A lone arginine sat among the strands of this site, in company with aromatic rings, a pair of lysines and loops dotted with acidic side chains. The surface belonged to a C-type lysozyme inhibitor domain-containing protein from Pseudomonas, and the binder was an antibody Fv. All structures and effects on binding described here came from computational prediction, with nothing measured in a laboratory.

Target sequence: MRLYGVTLTLLALLGGCVSQPGGAPWTHWVCDGDIDLHWRHVDGAADQVEVRLEATERVYQLNRQEVGSGTFYTDGQLAFHSKGKQGLVYWAQTDELIGRGCKAPGK

Starting Fv: VH: EVTLKESGPALVKPTQTLTLTCTFSGFLLATSIAQAGWIRQPPGKALEWLANIDSDDEKVYNPSLKNRLTISKDTSKNQVVLTMTNMDPVDTATYYCARLILGYMDVWGQGTMVTVSS VL: DIQMTQSPSSLSASVGDRVTITCLASEDIILFLAWYQQKPGKAPKLLIYAAKFLESGVPSRFSGSGSGTDYTLTISSLQPEDFATYYCQQGKALPFTFGGGTKVEIK

Heavy and light chain residues carry the prefixes H: and L:, target residues have none, and numbering runs sequentially along each chain. Each trial made replacements in the template, meaning the best design so far.

Trial 1, L:F53L, ranked higher than the start and became the template. The starting Fv could not be placed reliably on the target, whereas this variant settled with its CDR-L2 leucine against L88, Y90 and D95. Leucine plausibly suited that partly hydrophobic patch, but there were no trustworthy earlier contacts to compare.

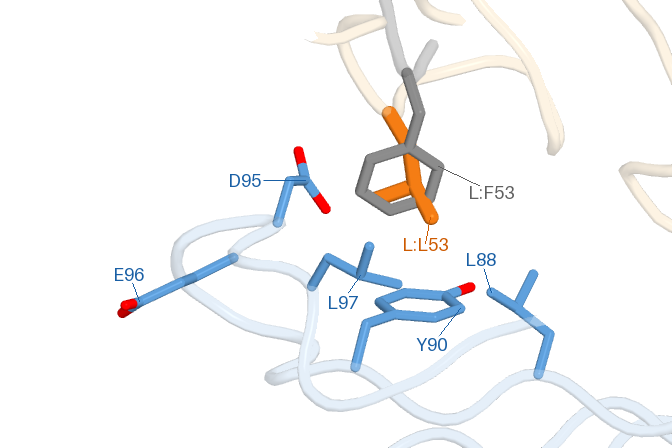
L:F53L beside L88, Y90 and D95, with the old side chain gray, the new one orange and target residues blue. In every panel, a dashed line is a polar contact in that particular model; only those that persist from model to model count as bonds in the text.

In trial 2, H:I33D left predicted binding about the same, and the template stayed. Both side chains at this CDR-H1 position rested against K103, so putting an acid beside that lysine brought no evident benefit.

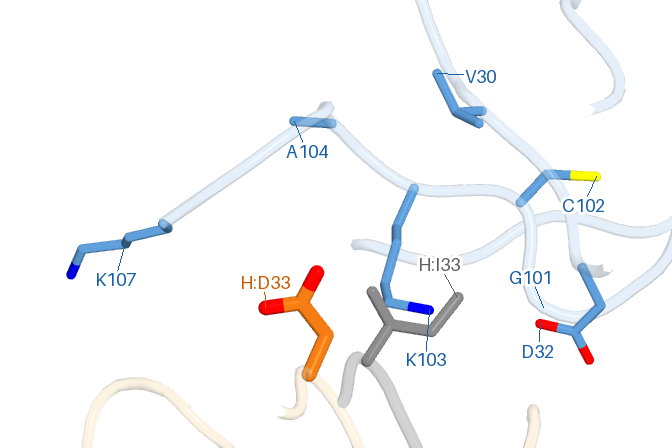
H:I33D near G101, C102 and K103.

Trial 3, H:Q35D/L:G91I, gave a better predicted binder and was carried forward. In CDR-L3, the isoleucine kept glycine's backbone hydrogen bond to K83, added one to S69 and laid its side chain against K83. The CDR-H1 aspartate, like the glutamine before it, only grazed Q86. The added packing may have helped, though neither replacement was tested alone.

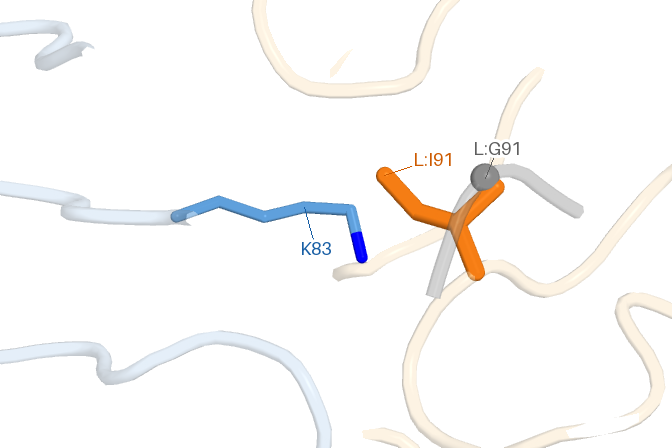
L:G91I next to K83.

L:E55D, in trial 4, was predicted to bind far more weakly and was dropped. The CDR-L2 glutamate had formed a salt bridge with R100, and the variant had no dependable placement. Aspartate keeps the charge but is one carbon shorter, which suggested that reach mattered here.

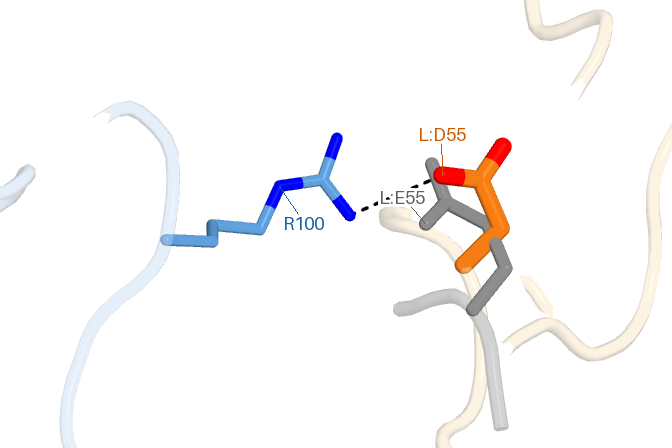
L:E55D with R100.

Trial 5, L:D28R/L:K92L, ranked far lower than the template. L:D28 in CDR-L1 had sat near the like-charged E66, while L:K92 in CDR-L3 had formed a salt bridge with E66 and backbone hydrogen bonds with S69. No convincing complex remained. Losing the salt bridge may have outweighed any relief from repulsion, but the two effects could not be separated.

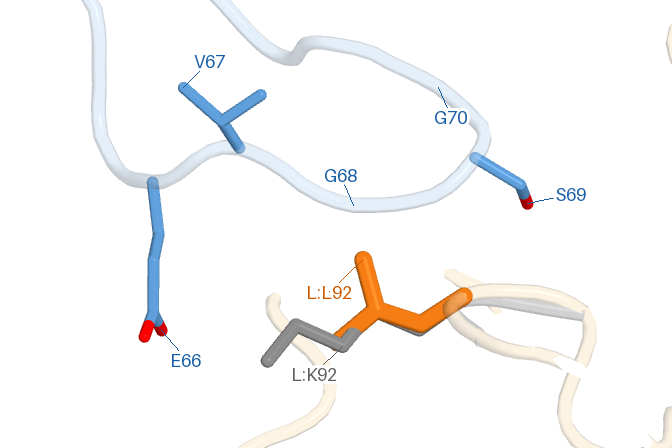
L:K92L by the loop from E66 to G70, with the variant laid onto the template's pose.

Trial 6 combined L:Y49R/L:E55M/L:I91L and was expected to reduce affinity sharply. In the template, the framework residue L:Y49 lay against L88 and R100, L:E55 paired with R100, and L:I91 touched K83. The variant's position was uncertain. Removing an acid and adding a positive charge beside R100 was a likely problem, although the leucine could also have contributed.

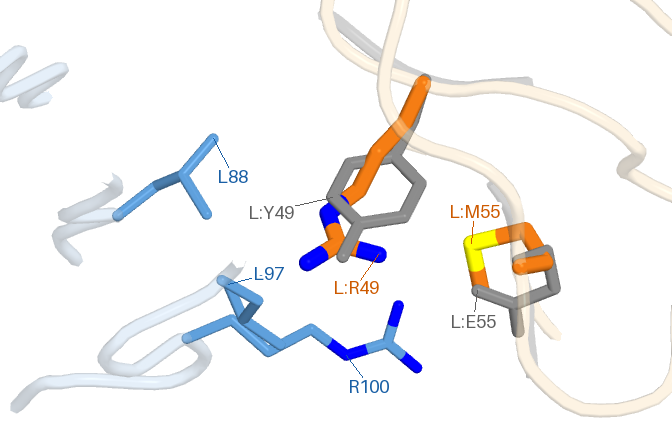
L:Y49R/L:E55M near L88, L97 and R100, with the variant laid onto the template's pose.

H:I33D/L:I30K/L:K92L made trial 7 a poorer predicted binder, and it was set aside. The Fv shifted, taking heavy position 33 from K103 to K85 and Q86. L:K30 merely brushed Q65 where isoleucine had leaned on E66, and L:L92 met V67 and the G68 backbone in place of the E66 salt bridge. H:D35 gained a salt bridge to K83, while H:D56 lost its own to K85.

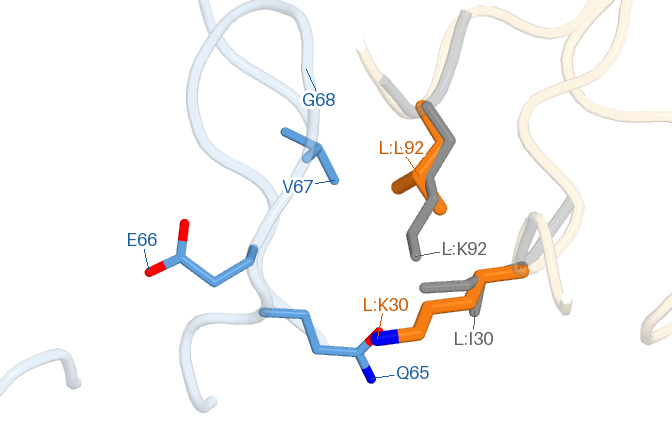
L:I30K/L:K92L along Q65 to G68, with the old binder laid onto the new pose.

In trial 8, L:Y49D ranked far lower. The aspartate formed a salt bridge with R100, but tyrosine's packing against L88 and R100 disappeared, the binder moved, and the salt bridges from H:D106 to R100 and H:D56 to K85 broke. An attractive charge pair was apparently no substitute for the ring.

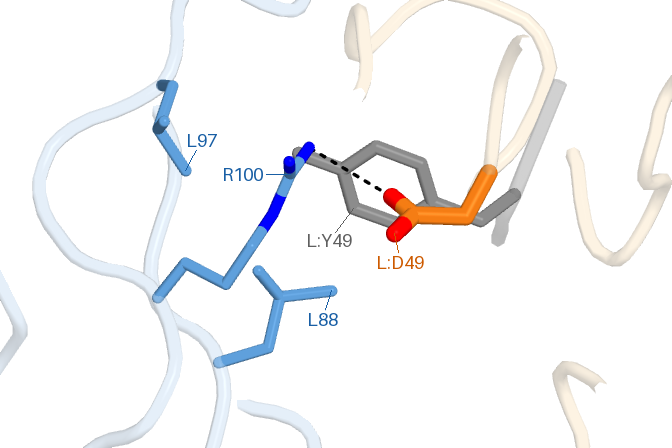
L:Y49D among L88, L97 and R100.

Trial 9 tested L:I30K alone, which was predicted to bind much more weakly. The CDR-L1 isoleucine had rested against E66, yet with lysine the Fv found no reliable orientation. Nonpolar packing seemed more useful than a complementary charge. The milder loss in trial 7 suggested that the cost depended on the accompanying replacements.

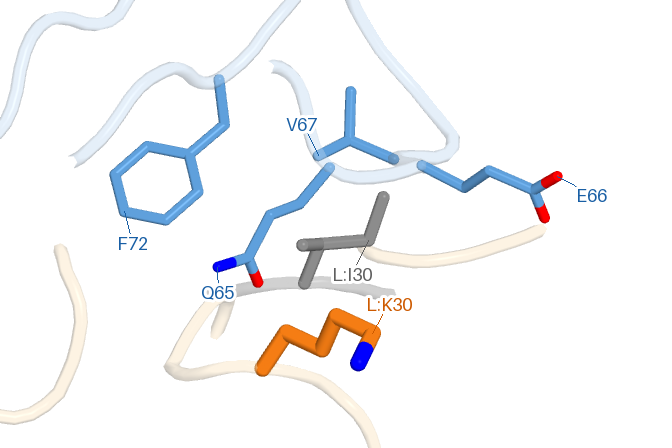
L:I30K near Q65, E66, V67 and F72.

Trial 10 returned to H:I33D, now on the template from trial 3. It was expected to enhance affinity and was kept. With the binder repositioned, the residue left K103 to nestle against K85 and Q86, forming hydrogen bonds with both. H:D35 and H:D54 gained salt bridges to K83, while H:D56 gave up K85. The contrast with trial 2 may have reflected H:D35 being available to meet K83, although L:I91 had also arrived in between.

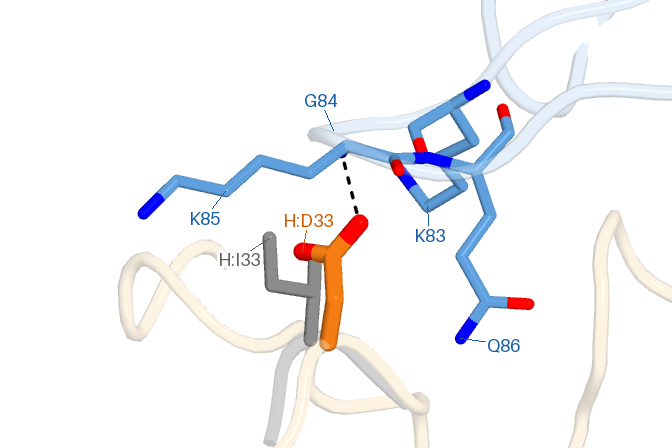
H:I33D beside K83 to Q86, with the old binder laid onto the new pose.

Trial 11, L:F32L/L:L53F/L:F96W, was predicted to bind more tightly and became the template. L:L32 in CDR-L1 held on to V67 and F72 but let go of H81, and L:W96 in CDR-L3 extended its contact from G68 to S69. The restored L:F53 touched E96 as well as Y90, D95 and L97, while neighboring L:K52 gained hydrogen bonds to the target backbone. No single replacement could take the credit, but phenylalanine, removed in trial 1, evidently fitted in this setting.

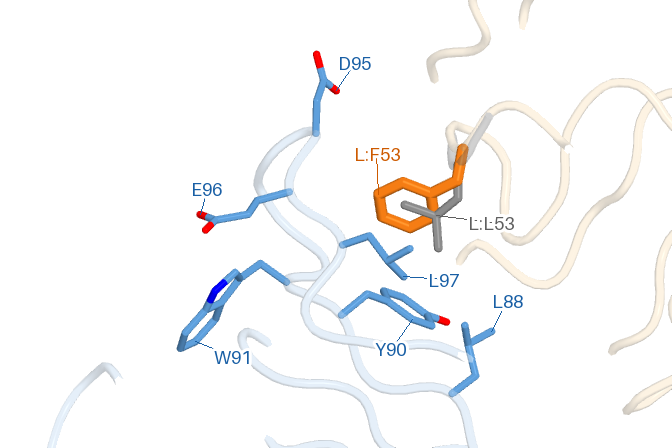
L:L53F with Y90, D95, E96 and L97.

With L:L94Y in trial 12, the ranking hardly moved and the template was retained. Leucine and tyrosine both lay against G68, so the larger CDR-L3 side chain found no new partner.

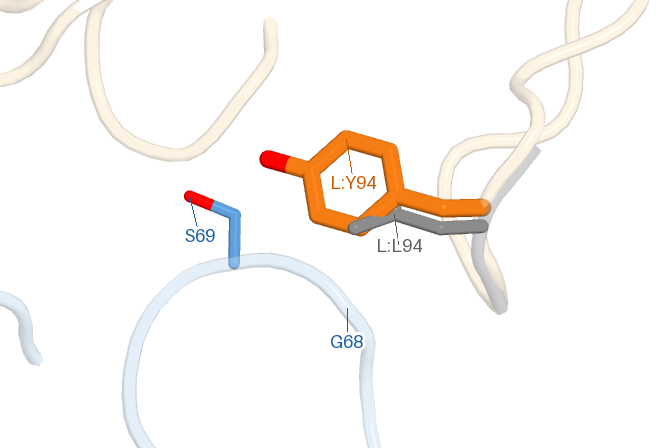
L:L94Y by G68 and S69.

Trial 13, L:L31Q/L:L94Y, was a comparable predicted binder and was not adopted. In CDR-L1, glutamine exchanged leucine's packing against A92 for a hydrogen bond to its backbone, perhaps an even trade. The tyrosine again met G68.

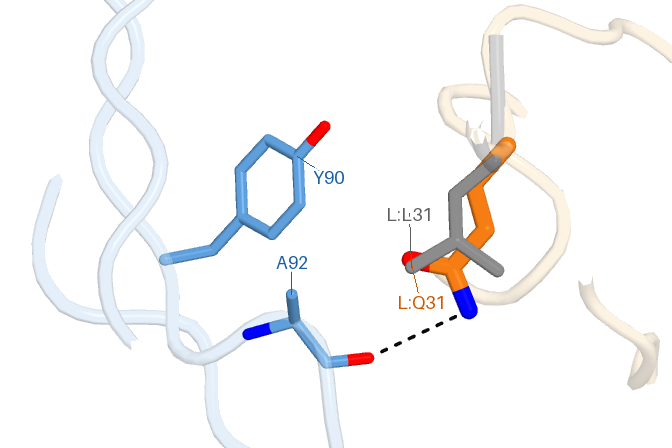
L:L31Q near Y90 and A92.

H:G103Y, in trial 14, left expected affinity essentially unchanged, so glycine stayed. This CDR-H3 position went from skimming S69 to pressing against S69 and K83, while L:K92 lost its hydrogen bond to the E66 backbone. The gain and loss may have canceled.

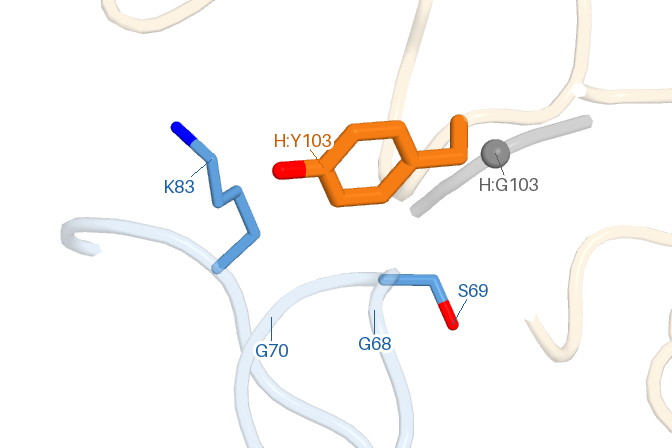
H:G103Y alongside G68, S69 and K83.

Trial 15, L:Y49T, ranked lower and was discarded. Tyrosine had covered L88 and R100 and hydrogen bonded to the arginine, which threonine scarcely reached. As with aspartate, a short side chain seemed unable to do the ring's job, despite a new backbone hydrogen bond from L:L54 to R100.

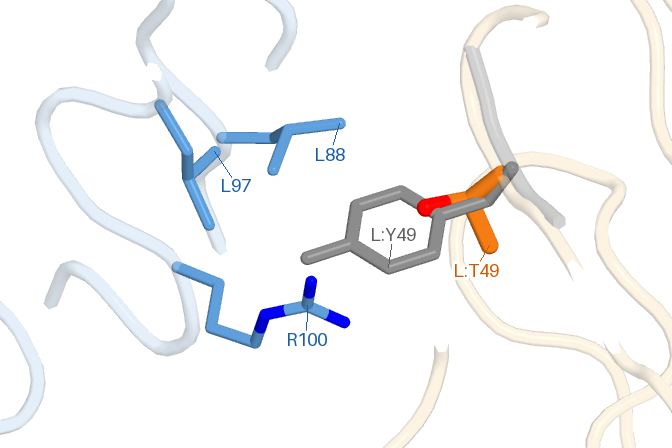
L:Y49T facing L88, L97 and R100.

The best design overall came from trial 11. It differed from the start by H:I33D/H:Q35D/L:F32L/L:G91I/L:F96W, ranked far higher, and had a confidently predicted interface.

Final Fv: VH: EVTLKESGPALVKPTQTLTLTCTFSGFLLATSDADAGWIRQPPGKALEWLANIDSDDEKVYNPSLKNRLTISKDTSKNQVVLTMTNMDPVDTATYYCARLILGYMDVWGQGTMVTVSS VL: DIQMTQSPSSLSASVGDRVTITCLASEDIILLLAWYQQKPGKAPKLLIYAAKFLESGVPSRFSGSGSGTDYTLTISSLQPEDFATYYCQQIKALPWTFGGGTKVEIK

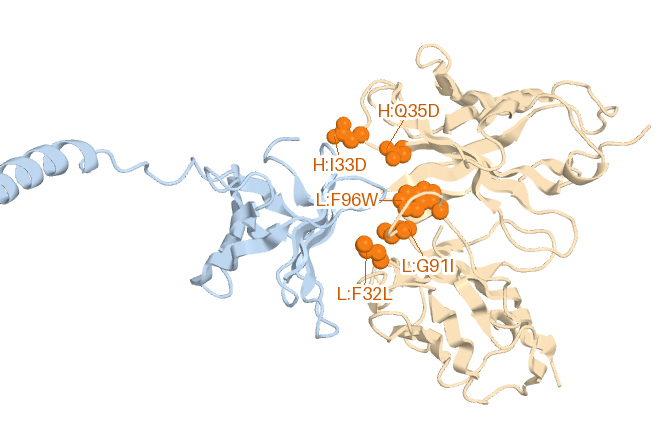
The whole final complex, with the target pale blue, the binder pale orange and side chains that differ from the start as orange spheres.

Against this target, the predictions favored meeting R100 with both a ring and a long acid: tyrosine at L:49 and glutamate at L:55. They also favored an acidic heavy chain patch, with H:D35 and H:D54 pairing with K83 and H:D33 hydrogen bonding to the K85 backbone. Hydrophobic side chains supplied much of the rest, with L:I30 and L:L32 against F72, L:F53 over Y90 and L97, and H:I101 and H:L102 along Q86 and H81 to K83. L:K92 and L:W96 held the loop from E66 to S69.

The replacements tried at L:31, L:94 and H:103 were tolerated without predicted gain. The changes to avoid were shorter side chains at L:49 or L:55, lysine at L:30 and, less certainly because it was never tested alone, the loss of L:K92. Where a side chain already packed well, the predictions gave little reason to trade it for a charge simply because an opposite charge lay nearby.